A tyrosine on a helix of the target, a CopG family transcriptional regulator from Cyanobacteriota, sits at the heart of this binding site, among hydrophobic and charged neighbours. The binder is an antibody Fv with a heavy and a light chain.

Target sequence: MLQDAIAIRQYQKITDSLVEMSERGYRSTDEMRLFLDGYLSALRFTNAVEAHHIHRLEEEVIRFLYDSSNFASPYEFEFEVERGER

Starting binder: VH: QVQLVQSGAEVKKPGASVKVSCKASGYNIYFHPTNWMRQAPGQGLEWMGWILGALDATTYADKFQGRVTFTLDTSISTAYMELSRLRSDDTAVYYCARQFLRSRSLGYWGQGTLVTVSS VL: DVVMTQSPLSLPVTLGQPASISCRSSQSLLDDEGNTLLHWYLQKPGQSPQLLIYLASNRASGVPDRFSGSGSGTDFTLKISRVEAEDVGVYYCMQTDDLPYTFGQGTKLEIK

Predicted complex (target, then binder):
């Protein structure tokens, strides 16, 4: 339960970062994968999450990265970016 | 475009169970928490919990623990909420909503499903 | 559980006048990344709730700029600079900082 909560928190942080990378400009999947691999490596070395939860987390965020529906439209995604934003 | 369409109104007797469906389109429900809320007639909103396919994660509010079950069928893009051992005070409109990952706010809501529990 | 307390619970307002709704949490809603996990919803009569403000101060897409949110920590305010007829409904604050997620009691805005 506690480890599940920590793993869920990390899932949200990783997926948020991937979406932000995509929204700030086109990024190749390879570039986003490098970020993901670095983040997971840091989790392993800091012992912040149990090893089997890191394995599950990796599987889930890779699925997220390779499902284009998670990046299909920044305007329909989380907050819907305002037209006058920028 | 993101849309959540819920199943129709239900009339139930005390002691029965109800299963409300929530069909999502425009996104993959596996990756985003589906939250469930209810609202008794003339009352405020009450959070019941959420389900996330990723990490096989489900959270129930304590009040509903043991009576409510959330499930997903990703092959038909549908979330379900089943509430058992119904009582008259379970009469409410039940809502599903998609949680945004970044803010954890509920940006898209289903239209609501009225469940009436009466003898 | 984080208790969310709204005031007033009933808010009659003259058309064209400002309105202000308060929401207070029983603990800080600031997360470890500096985000304030407080959101505002409007439920118009006969409709589902709709997101107005997320993360205390950000307007959701399509929300008029007469709506604004402010506050941090435990005290939050939703303001409407000039109330219009379409603003009638019940306003809810919601926290998503800690499980279980909780709503305020609601503030019913009516035109007098």
């Amino acid at each position: 339960m506690l480890q599940d909560a920590i793993a869920i928190r990390q899932y949200q942080k990783i997926t948020d970062s991937l979406v932000e990378m995509s929204e700030r400009g086109y990024r190749s999947t390879d570039e986003m994968r490098l970020f993901l691999d670095g983040y997971l490596s840091a989790l392993r070395f800091t012992n912040a999450v149990e090893a089997h939860h890191i394995h599950r987390l990796e599987e889930e965020v890779i699925r997220f990265l390779y499902d284009s529906s998670n990046f299909a439209s920044p305007y329909e995604f989380e907050f819907e970016v305002e037209r006058g934003e920028r | 475009q993101v849309q959540l369409v819920q199943s129709g109104a239900e009339v139930k007797k005390p002691g029965a169970s109800v299963k409300v469906s929530c069909k999502a389109s425009g996104y993959n429900i596996y990756f985003h928490p589906t939250n469930w809320m209810r609202q008794a007639p003339g009352q405020g909103l009450e959070w019941m919990g959420w389900i996330l396919g990723a990490l096989d994660a489900t959270t129930y509010a304590d009040k509903f623990q043991g009576r409510v079950t959330f499930t997903l069928d990703t092959s038909i893009s549908t979330a379900y909420m089943e509430l058992s051992r119904l009582r008259s005070d379970d009469t409410a409109v039940y809502y599903c909503a998609r949680q945004f990952l970044r803010s954890r706010s509920l940006g898209y809501w289903g239209q609501g499903t009225l469940v009436t529990v009466s003898s | 559980d984080v208790v969310m307390t709204q005031s007033p619970l009933s808010l009659p307002v003259t058309l064209g006048q400002p309105a202000s709704i308060s929401c207070r949490s029983s603990q800080s809603l600031l997360d470890d990344e500096g985000n304030t996990l407080l959101h505002w919803y409007l439920q118009k009569p006969g409709q589902s709730p709709q997101l107005l403000i997320y993360l205390a101060s950000n307007r959701a897409s399509g929300v008029p700029d007469r709506f604004s949110g402010s506050g941090s920590g435990t005290d939050f305010t939703l303001k409407i600079s000039r109330v219009e007829a379409e603003d009638v409904g019940v306003y809810y604050c919601m926290q998503t900082d800690d499980l279980p997620y909780t709503f305020g009691q609601g503030t019913k805005l009516e035109i007098k």

Every structure here, and every gain, loss or tie, is a computational estimate rather than a measurement. Numbering is sequential along each chain, not by an antibody scheme. Each mutant is made from and compared with the current lead, initially the starting binder.

Do heavy R104L and light D31N damage the interface? Heavy Arg104, in CDR-H3, lies near the like-charged target Arg9, which light Asp31 only grazes.

Yes, predicted binding suffers, and the mutant has no reliable placement on the target. Removing a possible repulsion looks helpful, so the contacts do not explain the loss.

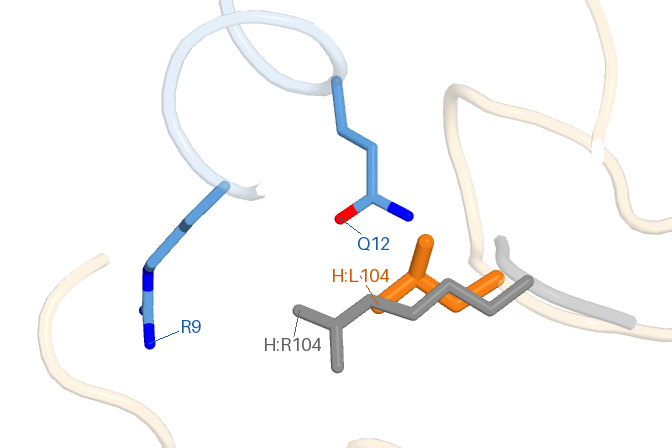
Heavy R104L near target Arg9 and Gln12, with the old side chain gray, the new one orange and target residues blue. Dashes in these pictures mark polar contacts in a single prediction; the text counts only contacts that most of the models share.

Are heavy F31M, R98E and R102N likely to make the binder stickier? Heavy Phe31, in CDR-H1, rests against target Arg63, Phe64, Asp67 and Asn70, and its backbone hydrogen-bonds to target Tyr11. Heavy Arg102 forms salt bridges with target Asp16 and Glu23, while heavy Arg98 has no lasting contact.

No, it is predicted to be far less sticky, with no dependable bound structure. Losing both a ring and positive charge may be responsible, though the effects cannot be separated.

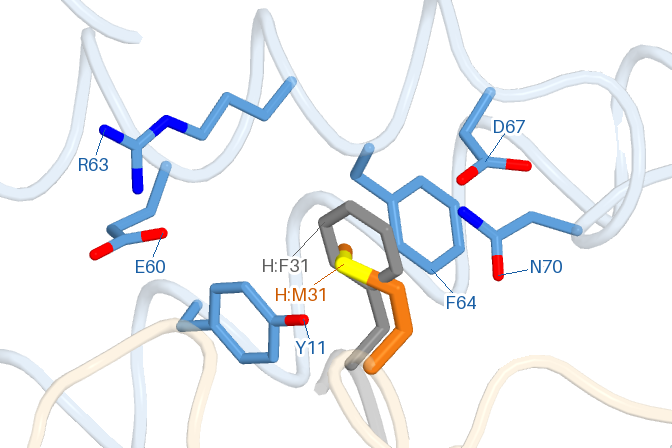
Heavy F31M, overlaid on the earlier design's pose, with target Tyr11, Arg63, Phe64 and Asp67.

True or false: heavy L52I, G53E and S103N together would outperform the current lead? In CDR-H2, heavy Leu52 leans on target Tyr11 and heavy Gly53 brushes target Glu60. Heavy Ser103 has no regular partner.

False, the mutant is predicted to underperform. Its placement is uncertain, but a new carboxylate near target Glu60, or altered branching beside target Tyr11, could be costly.

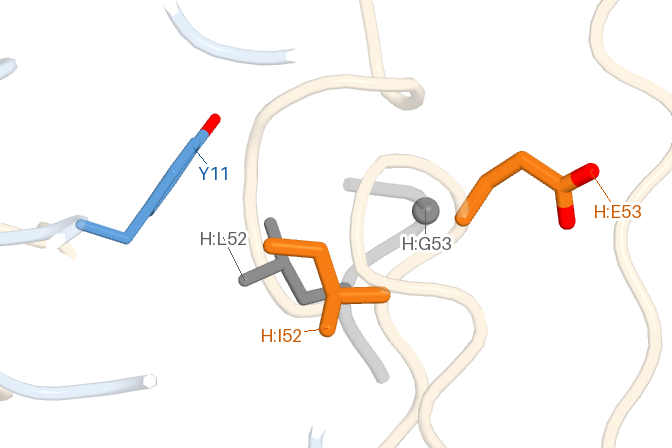
Heavy L52I and G53E beside target Tyr11.

Which direction does affinity move with heavy F31E alone, which replaces the ring lying against target Arg63, Phe64, Asp67 and Asn70?

Sharply downward in the prediction, and no convincing complex emerges. Glutamate probably forfeits the ring's broad packing while bringing negative charge close to target Asp67.

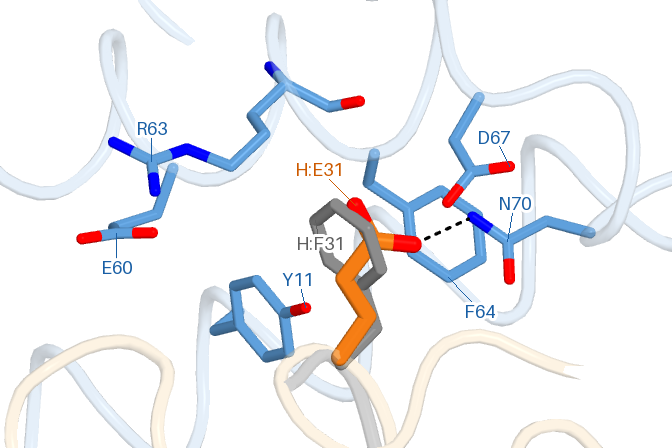
Heavy F31E among target Tyr11, Arg63, Phe64, Asp67 and Asn70.

Would heavy N28S with R104K harm the interface? Heavy Asn28, in CDR-H1, hydrogen-bonds to target Asp67, and heavy Arg104 sits near target Arg9.

Yes, modelled binding suffers badly, and the binding mode is unresolved. Both substitutions look conservative, and this pair alone cannot show which matters.

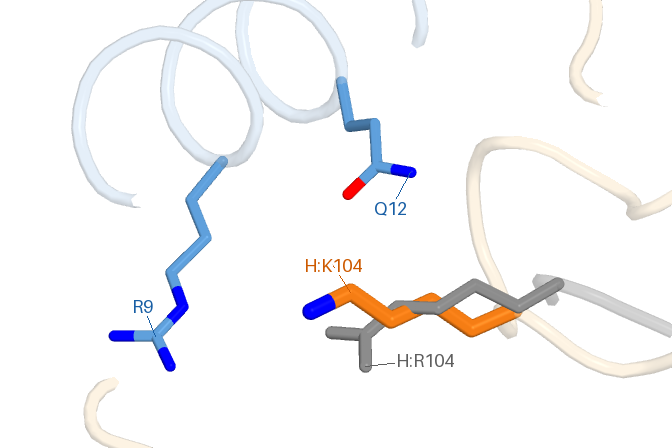
Heavy R104K near target Arg9 and Gln12.

Is heavy N28S by itself, changing that hydrogen-bond partner of target Asp67, likely to make the binder stickier?

No, it is computed to be far less sticky, again without a trustworthy pose. This substitution therefore suffices for a large loss, perhaps because serine is too short to keep the amide's hydrogen bond.

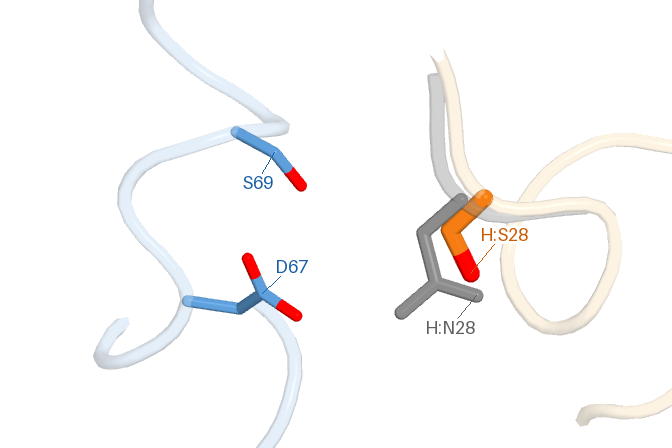
Heavy N28S beside target Asp67 and Ser69.

True or false: heavy F31H and P33F with light N35R would beat the current lead? Heavy Phe31 occupies the patch around target Phe64 and Asp67, whereas heavy Pro33 and light Asn35, in CDR-L1, make no consistent contact.

True, it is predicted to bind better, and all three substitutions carry forward in the current lead. In a shifted pose, heavy His31 keeps the old ring's contacts and adds a hydrogen bond to target Asp67. Heavy Phe33 meets target Ile8 and Gln12, and light Arg35 forms a salt bridge with target Asp16. Engaging two idle positions plausibly helps, although no substitution earns the credit alone.

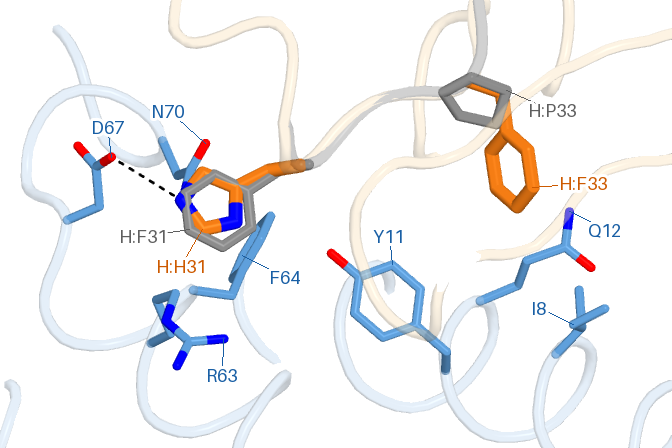
Heavy F31H and P33F with target Ile8, Tyr11, Gln12, Phe64 and Asp67.

Which way does affinity go with heavy L52Y and light R59Y? Heavy Leu52 lies against target Tyr11, and light Arg59, in CDR-L2, skims target Glu80 and Arg83.

Predicted affinity falls steeply, leaving no well-defined complex. A tyrosine may be too bulky beside target Tyr11, but the light substitution could also contribute.

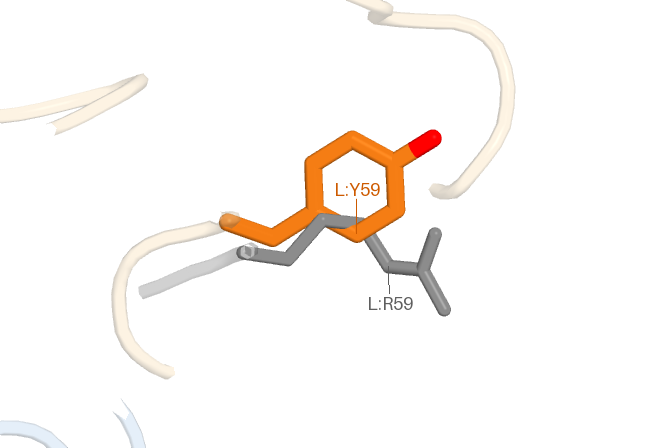
Light R59Y, with no target residue close enough to be drawn.

Does heavy F33N, replacing the ring against target Ile8 and Gln12, damage the interface?

Yes, binding is expected to suffer. The pose moves, and heavy Asn33 only just reaches target Gln12. This single substitution suggests that the ring supplies useful hydrophobic packing that a small amide cannot.

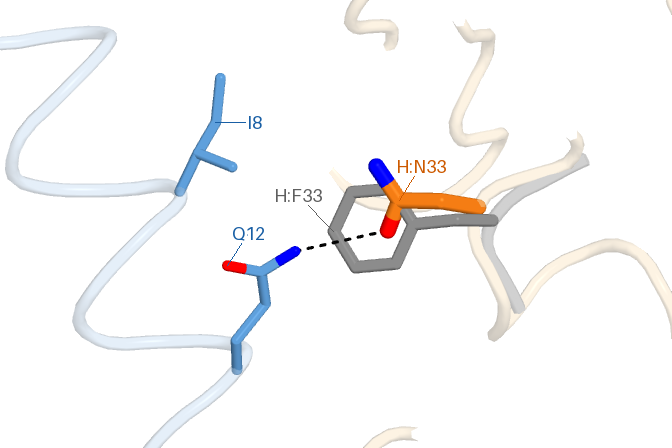
Heavy F33N beside target Ile8 and Gln12.

Are heavy A54P, light N58K and light D97Y likely to make the binder stickier? Heavy Ala54 nestles against target Tyr11 and Glu60, and neither light residue holds a contact.

No, the prediction is less sticky. Heavy Pro54 keeps both neighbours and the light positions stay unengaged, but the pose shifts. Although heavy Arg102 gains contacts, heavy His31 and Leu55 lose theirs with target Tyr11, and heavy Trp50 leaves target Ile8. Proline's rigid backbone may be unsettling the fit.

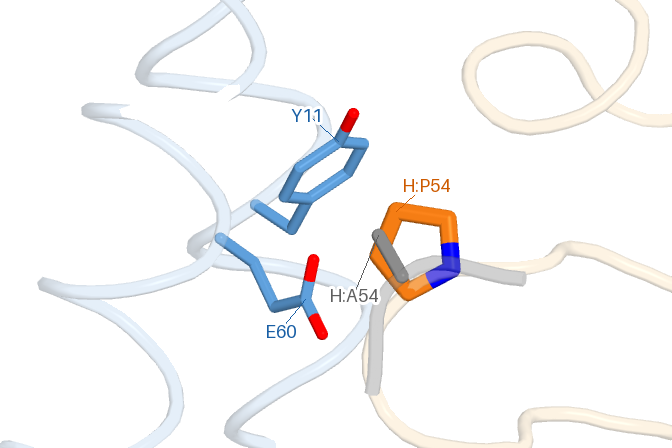
Heavy A54P against target Tyr11 and Glu60.

True or false: light N58W with D98E, at CDR-L2 and CDR-L3 positions lacking stable target contacts, would outperform the current lead?

False, the two are predicted to tie, so neither substitution is kept. The pose shifts, yet light Trp58 merely brushes target Glu80 and light Glu98 finds no partner, suggesting that both are peripheral.

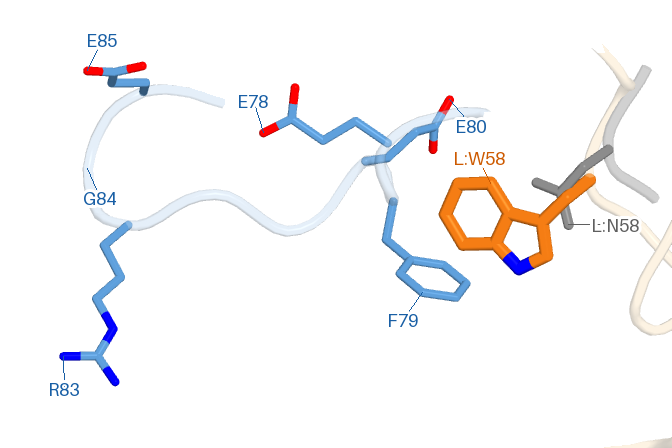
Light N58W near target Phe79, Glu80 and Arg83.

Where does affinity move with heavy A54Y, heavy S103K and light D98Y? Of the old residues, only heavy Ala54 touches the target steadily, at Tyr11 and Glu60.

Far downward, by the computed estimate, with no secure placement. A tyrosine may not fit where a methyl group sat, though its effect is not isolated.

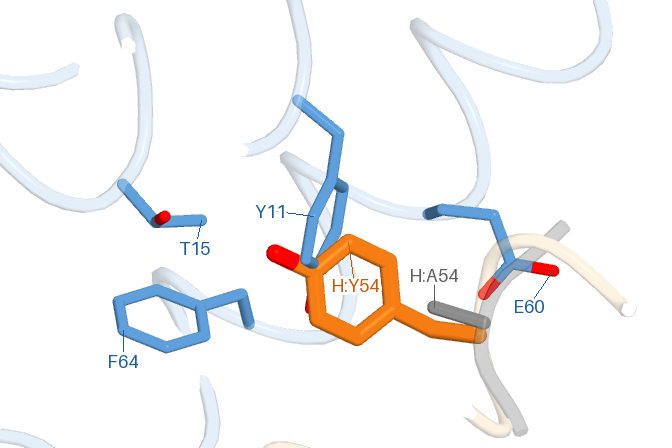
Heavy A54Y, overlaid on the earlier design's pose, with target Tyr11, Thr15, Glu60 and Phe64.

Can you tell whether heavy L55W with S103L damages the interface? Heavy Leu55 lies across target Ile8, Tyr11, Arg56 and Glu60, while heavy Ser103 is unengaged.

Yes, predicted binding suffers. Heavy Trp55 additionally reaches target Ala7 and Leu57, and heavy Leu103 stays free. As the pose shifts, however, heavy Tyr30 and Phe33 lose packing with target Glu60 and Ile8 respectively, and heavy His31 loses its backbone bond to target Tyr11. The larger ring may gain its contacts at the expense of CDR-H1.

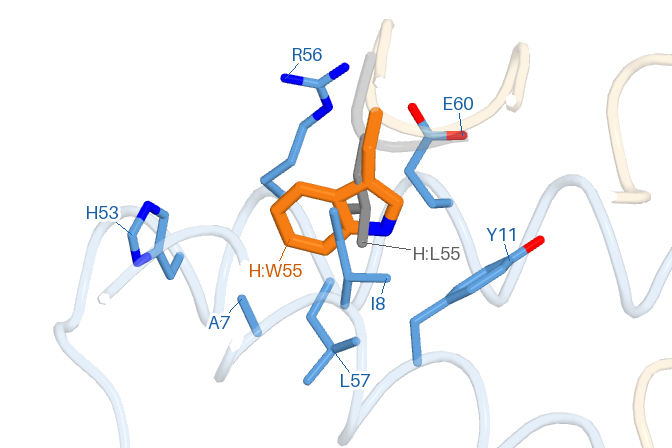
Heavy L55W among target Ala7, Ile8, Tyr11, Arg56, Leu57 and Glu60.

Is light Y101E likely to make the binder stickier? This CDR-L3 tyrosine makes only glancing contact with target Gln12.

No, modelled binding is about unchanged, and the current lead stands. Light Glu101 has no persistent partner, and heavy Trp50 slips off target Ile8 as the pose adjusts. Neither lost contact seems essential.

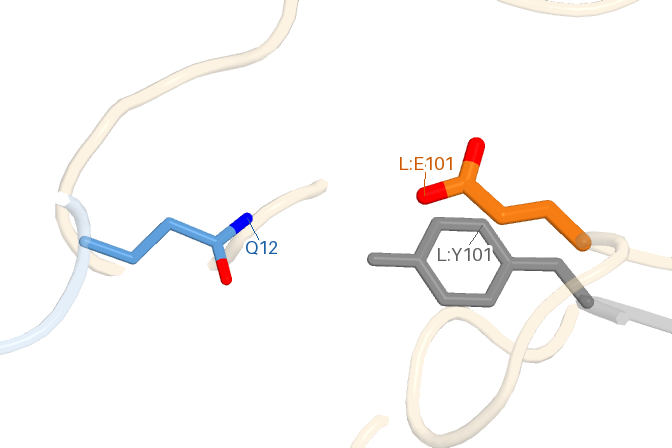
Light Y101E near target Gln12.

True or false: heavy A54E with Y108H would outdo the current lead? Heavy Ala54 adjoins target Tyr11 and Glu60, and heavy Tyr108, in CDR-H3, scarcely reaches target Glu80.

False, it is predicted to underperform by a wide margin and adopts no clear pose. Crowding and repulsion from target Glu60 are plausible causes, though heavy Y108H may share the blame.

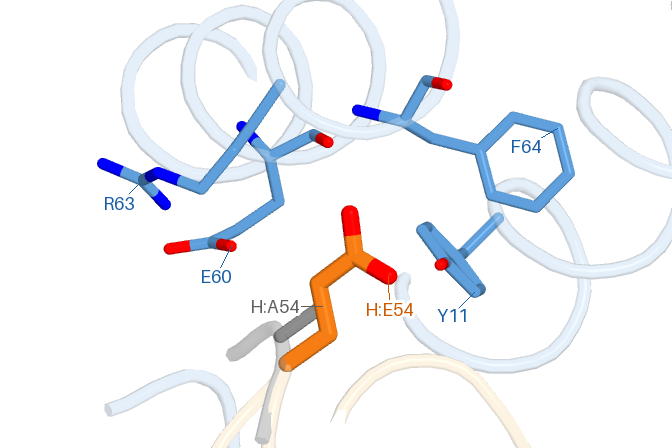
Heavy A54E with target Tyr11, Glu60, Arg63 and Phe64.

Which direction does affinity take with heavy L101T, replacing a CDR-H3 leucine that rests on target Phe64?

Upward in the prediction, and this mutant becomes the current lead. With the pose shifted, heavy Thr101 sits against target Thr15 and Val19, and heavy Arg102 gains packing with target Glu20, although heavy Tyr30 loses a hydrogen bond to target Arg63. The smaller side chain may let the loop settle along the target helix bearing Val19.

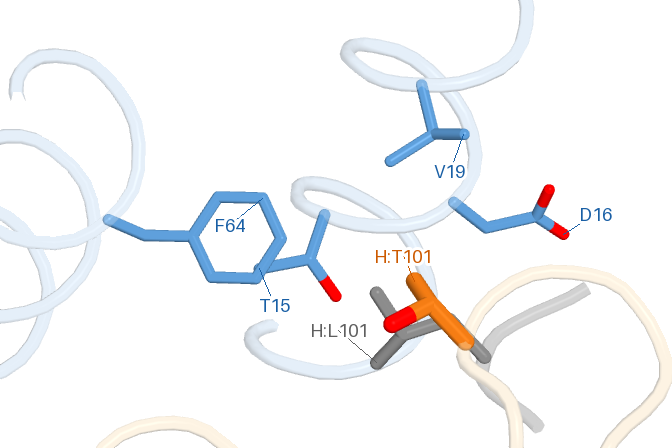
Heavy L101T with target Thr15, Asp16, Val19 and Phe64.

Do heavy H31F and F100L damage the interface? Heavy His31 lies in the patch around target Phe64 and hydrogen-bonds to target Asp67, while heavy Phe100 has no sustained contact.

No, predicted binding benefits, and both substitutions join the current lead. Heavy Phe31 keeps the packing without that hydrogen bond, and heavy Leu100 stays off the target. The pose shifts: heavy Thr101 meets target Asp16, heavy Arg102 trades its salt bridge to that aspartate for a backbone hydrogen bond, and heavy Arg104 rests on target Gln12. An indirect adjustment of CDR-H3 may explain the gain, but neither substitution is tested alone.

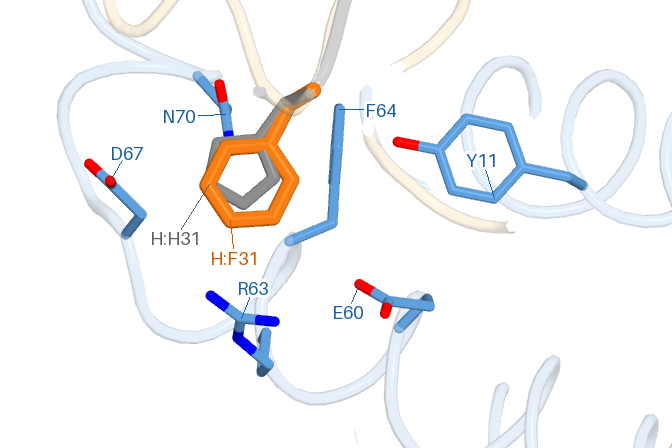
Heavy H31F among target Tyr11, Arg63, Phe64, Asp67 and Asn70.

Are heavy L52M, heavy L55Y and light R35L likely to make the binder stickier? Both heavy leucines touch target Tyr11, with heavy Leu55 also covering target Ala7, Ile8, Arg56 and Glu60. Light Arg35 pairs with target Asp16.

No, it is expected to be far less sticky. Heavy Met52 stays on target Tyr11, but heavy Tyr55 leaves it and hydrogen-bonds to the backbone of target His53 and Leu57. Light Leu35 makes no salt bridge, and heavy Ala54, Thr101 and Arg104 lose packing as the pose moves. These losses probably outweigh the new bonds.

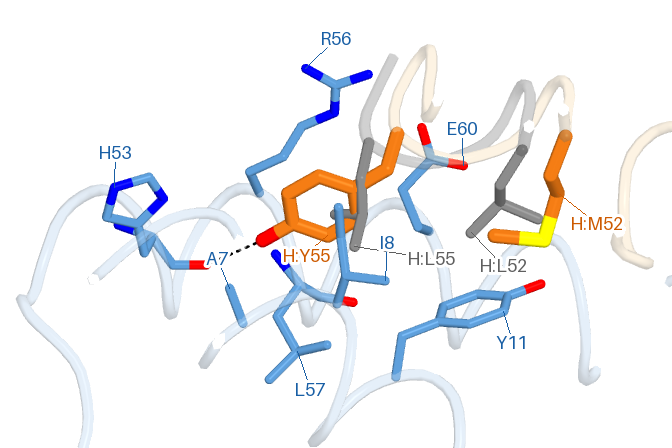
Heavy L55Y and L52M with target Ile8, Tyr11, His53, Leu57 and Glu60.

Which design ranks highest overall? It is the one carrying heavy P33F, F100L and L101T with light N35R, and with heavy Phe31 restored. It is predicted to bind far better than the starting binder, through a confidently modelled interface.

Its sequence: VH: QVQLVQSGAEVKKPGASVKVSCKASGYNIYFHFTNWMRQAPGQGLEWMGWILGALDATTYADKFQGRVTFTLDTSISTAYMELSRLRSDDTAVYYCARQLTRSRSLGYWGQGTLVTVSS VL: DVVMTQSPLSLPVTLGQPASISCRSSQSLLDDEGRTLLHWYLQKPGQSPQLLIYLASNRASGVPDRFSGSGSGTDFTLKISRVEAEDVGVYYCMQTDDLPYTFGQGTKLEIK

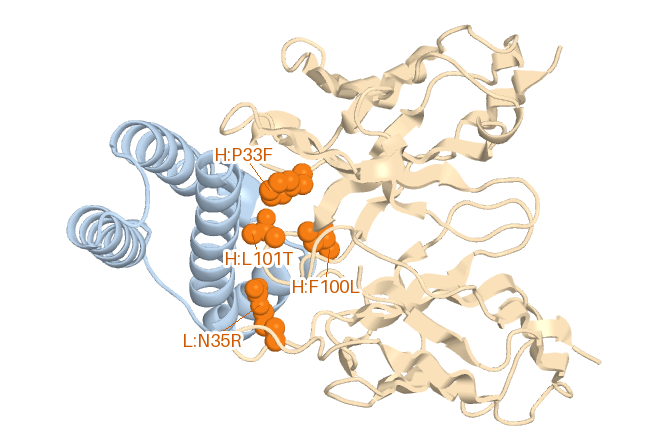
The whole final complex, with the target pale blue, the binder pale orange and side chains that differ from the start as orange spheres.

What, then, does this target want from a binder?

The predictions favor a heavy-chain surface fitted around target Tyr11. In CDR-H1, that means a ring at heavy position 31 against target Arg63 and Phe64, another at heavy 33 over target Ile8 and Gln12, and the amide of heavy Asn28 bonded to target Asp67. In CDR-H2 they favor modest aliphatic side chains: heavy Leu52, Ala54 and Leu55. In CDR-H3, a compact threonine at heavy 101 suits target Thr15 and Val19.

Complementary charges surround this core in the best model. Heavy Arg104 and light Arg35 pair with target Asp16, heavy Arg102 with target Glu20, heavy Asp56 with target Arg56, and light Asp32 and Glu33 with target Lys13.

Single substitutions argue against serine at heavy 28, glutamate at heavy 31 and asparagine at heavy 33. Less directly, combined mutants argue against acids near target Glu60, proline at heavy 54 and large aromatics at heavy 52, 54 or 55, even when they add local contacts. Changes at light 58, 98 and 101 offer no predicted gain.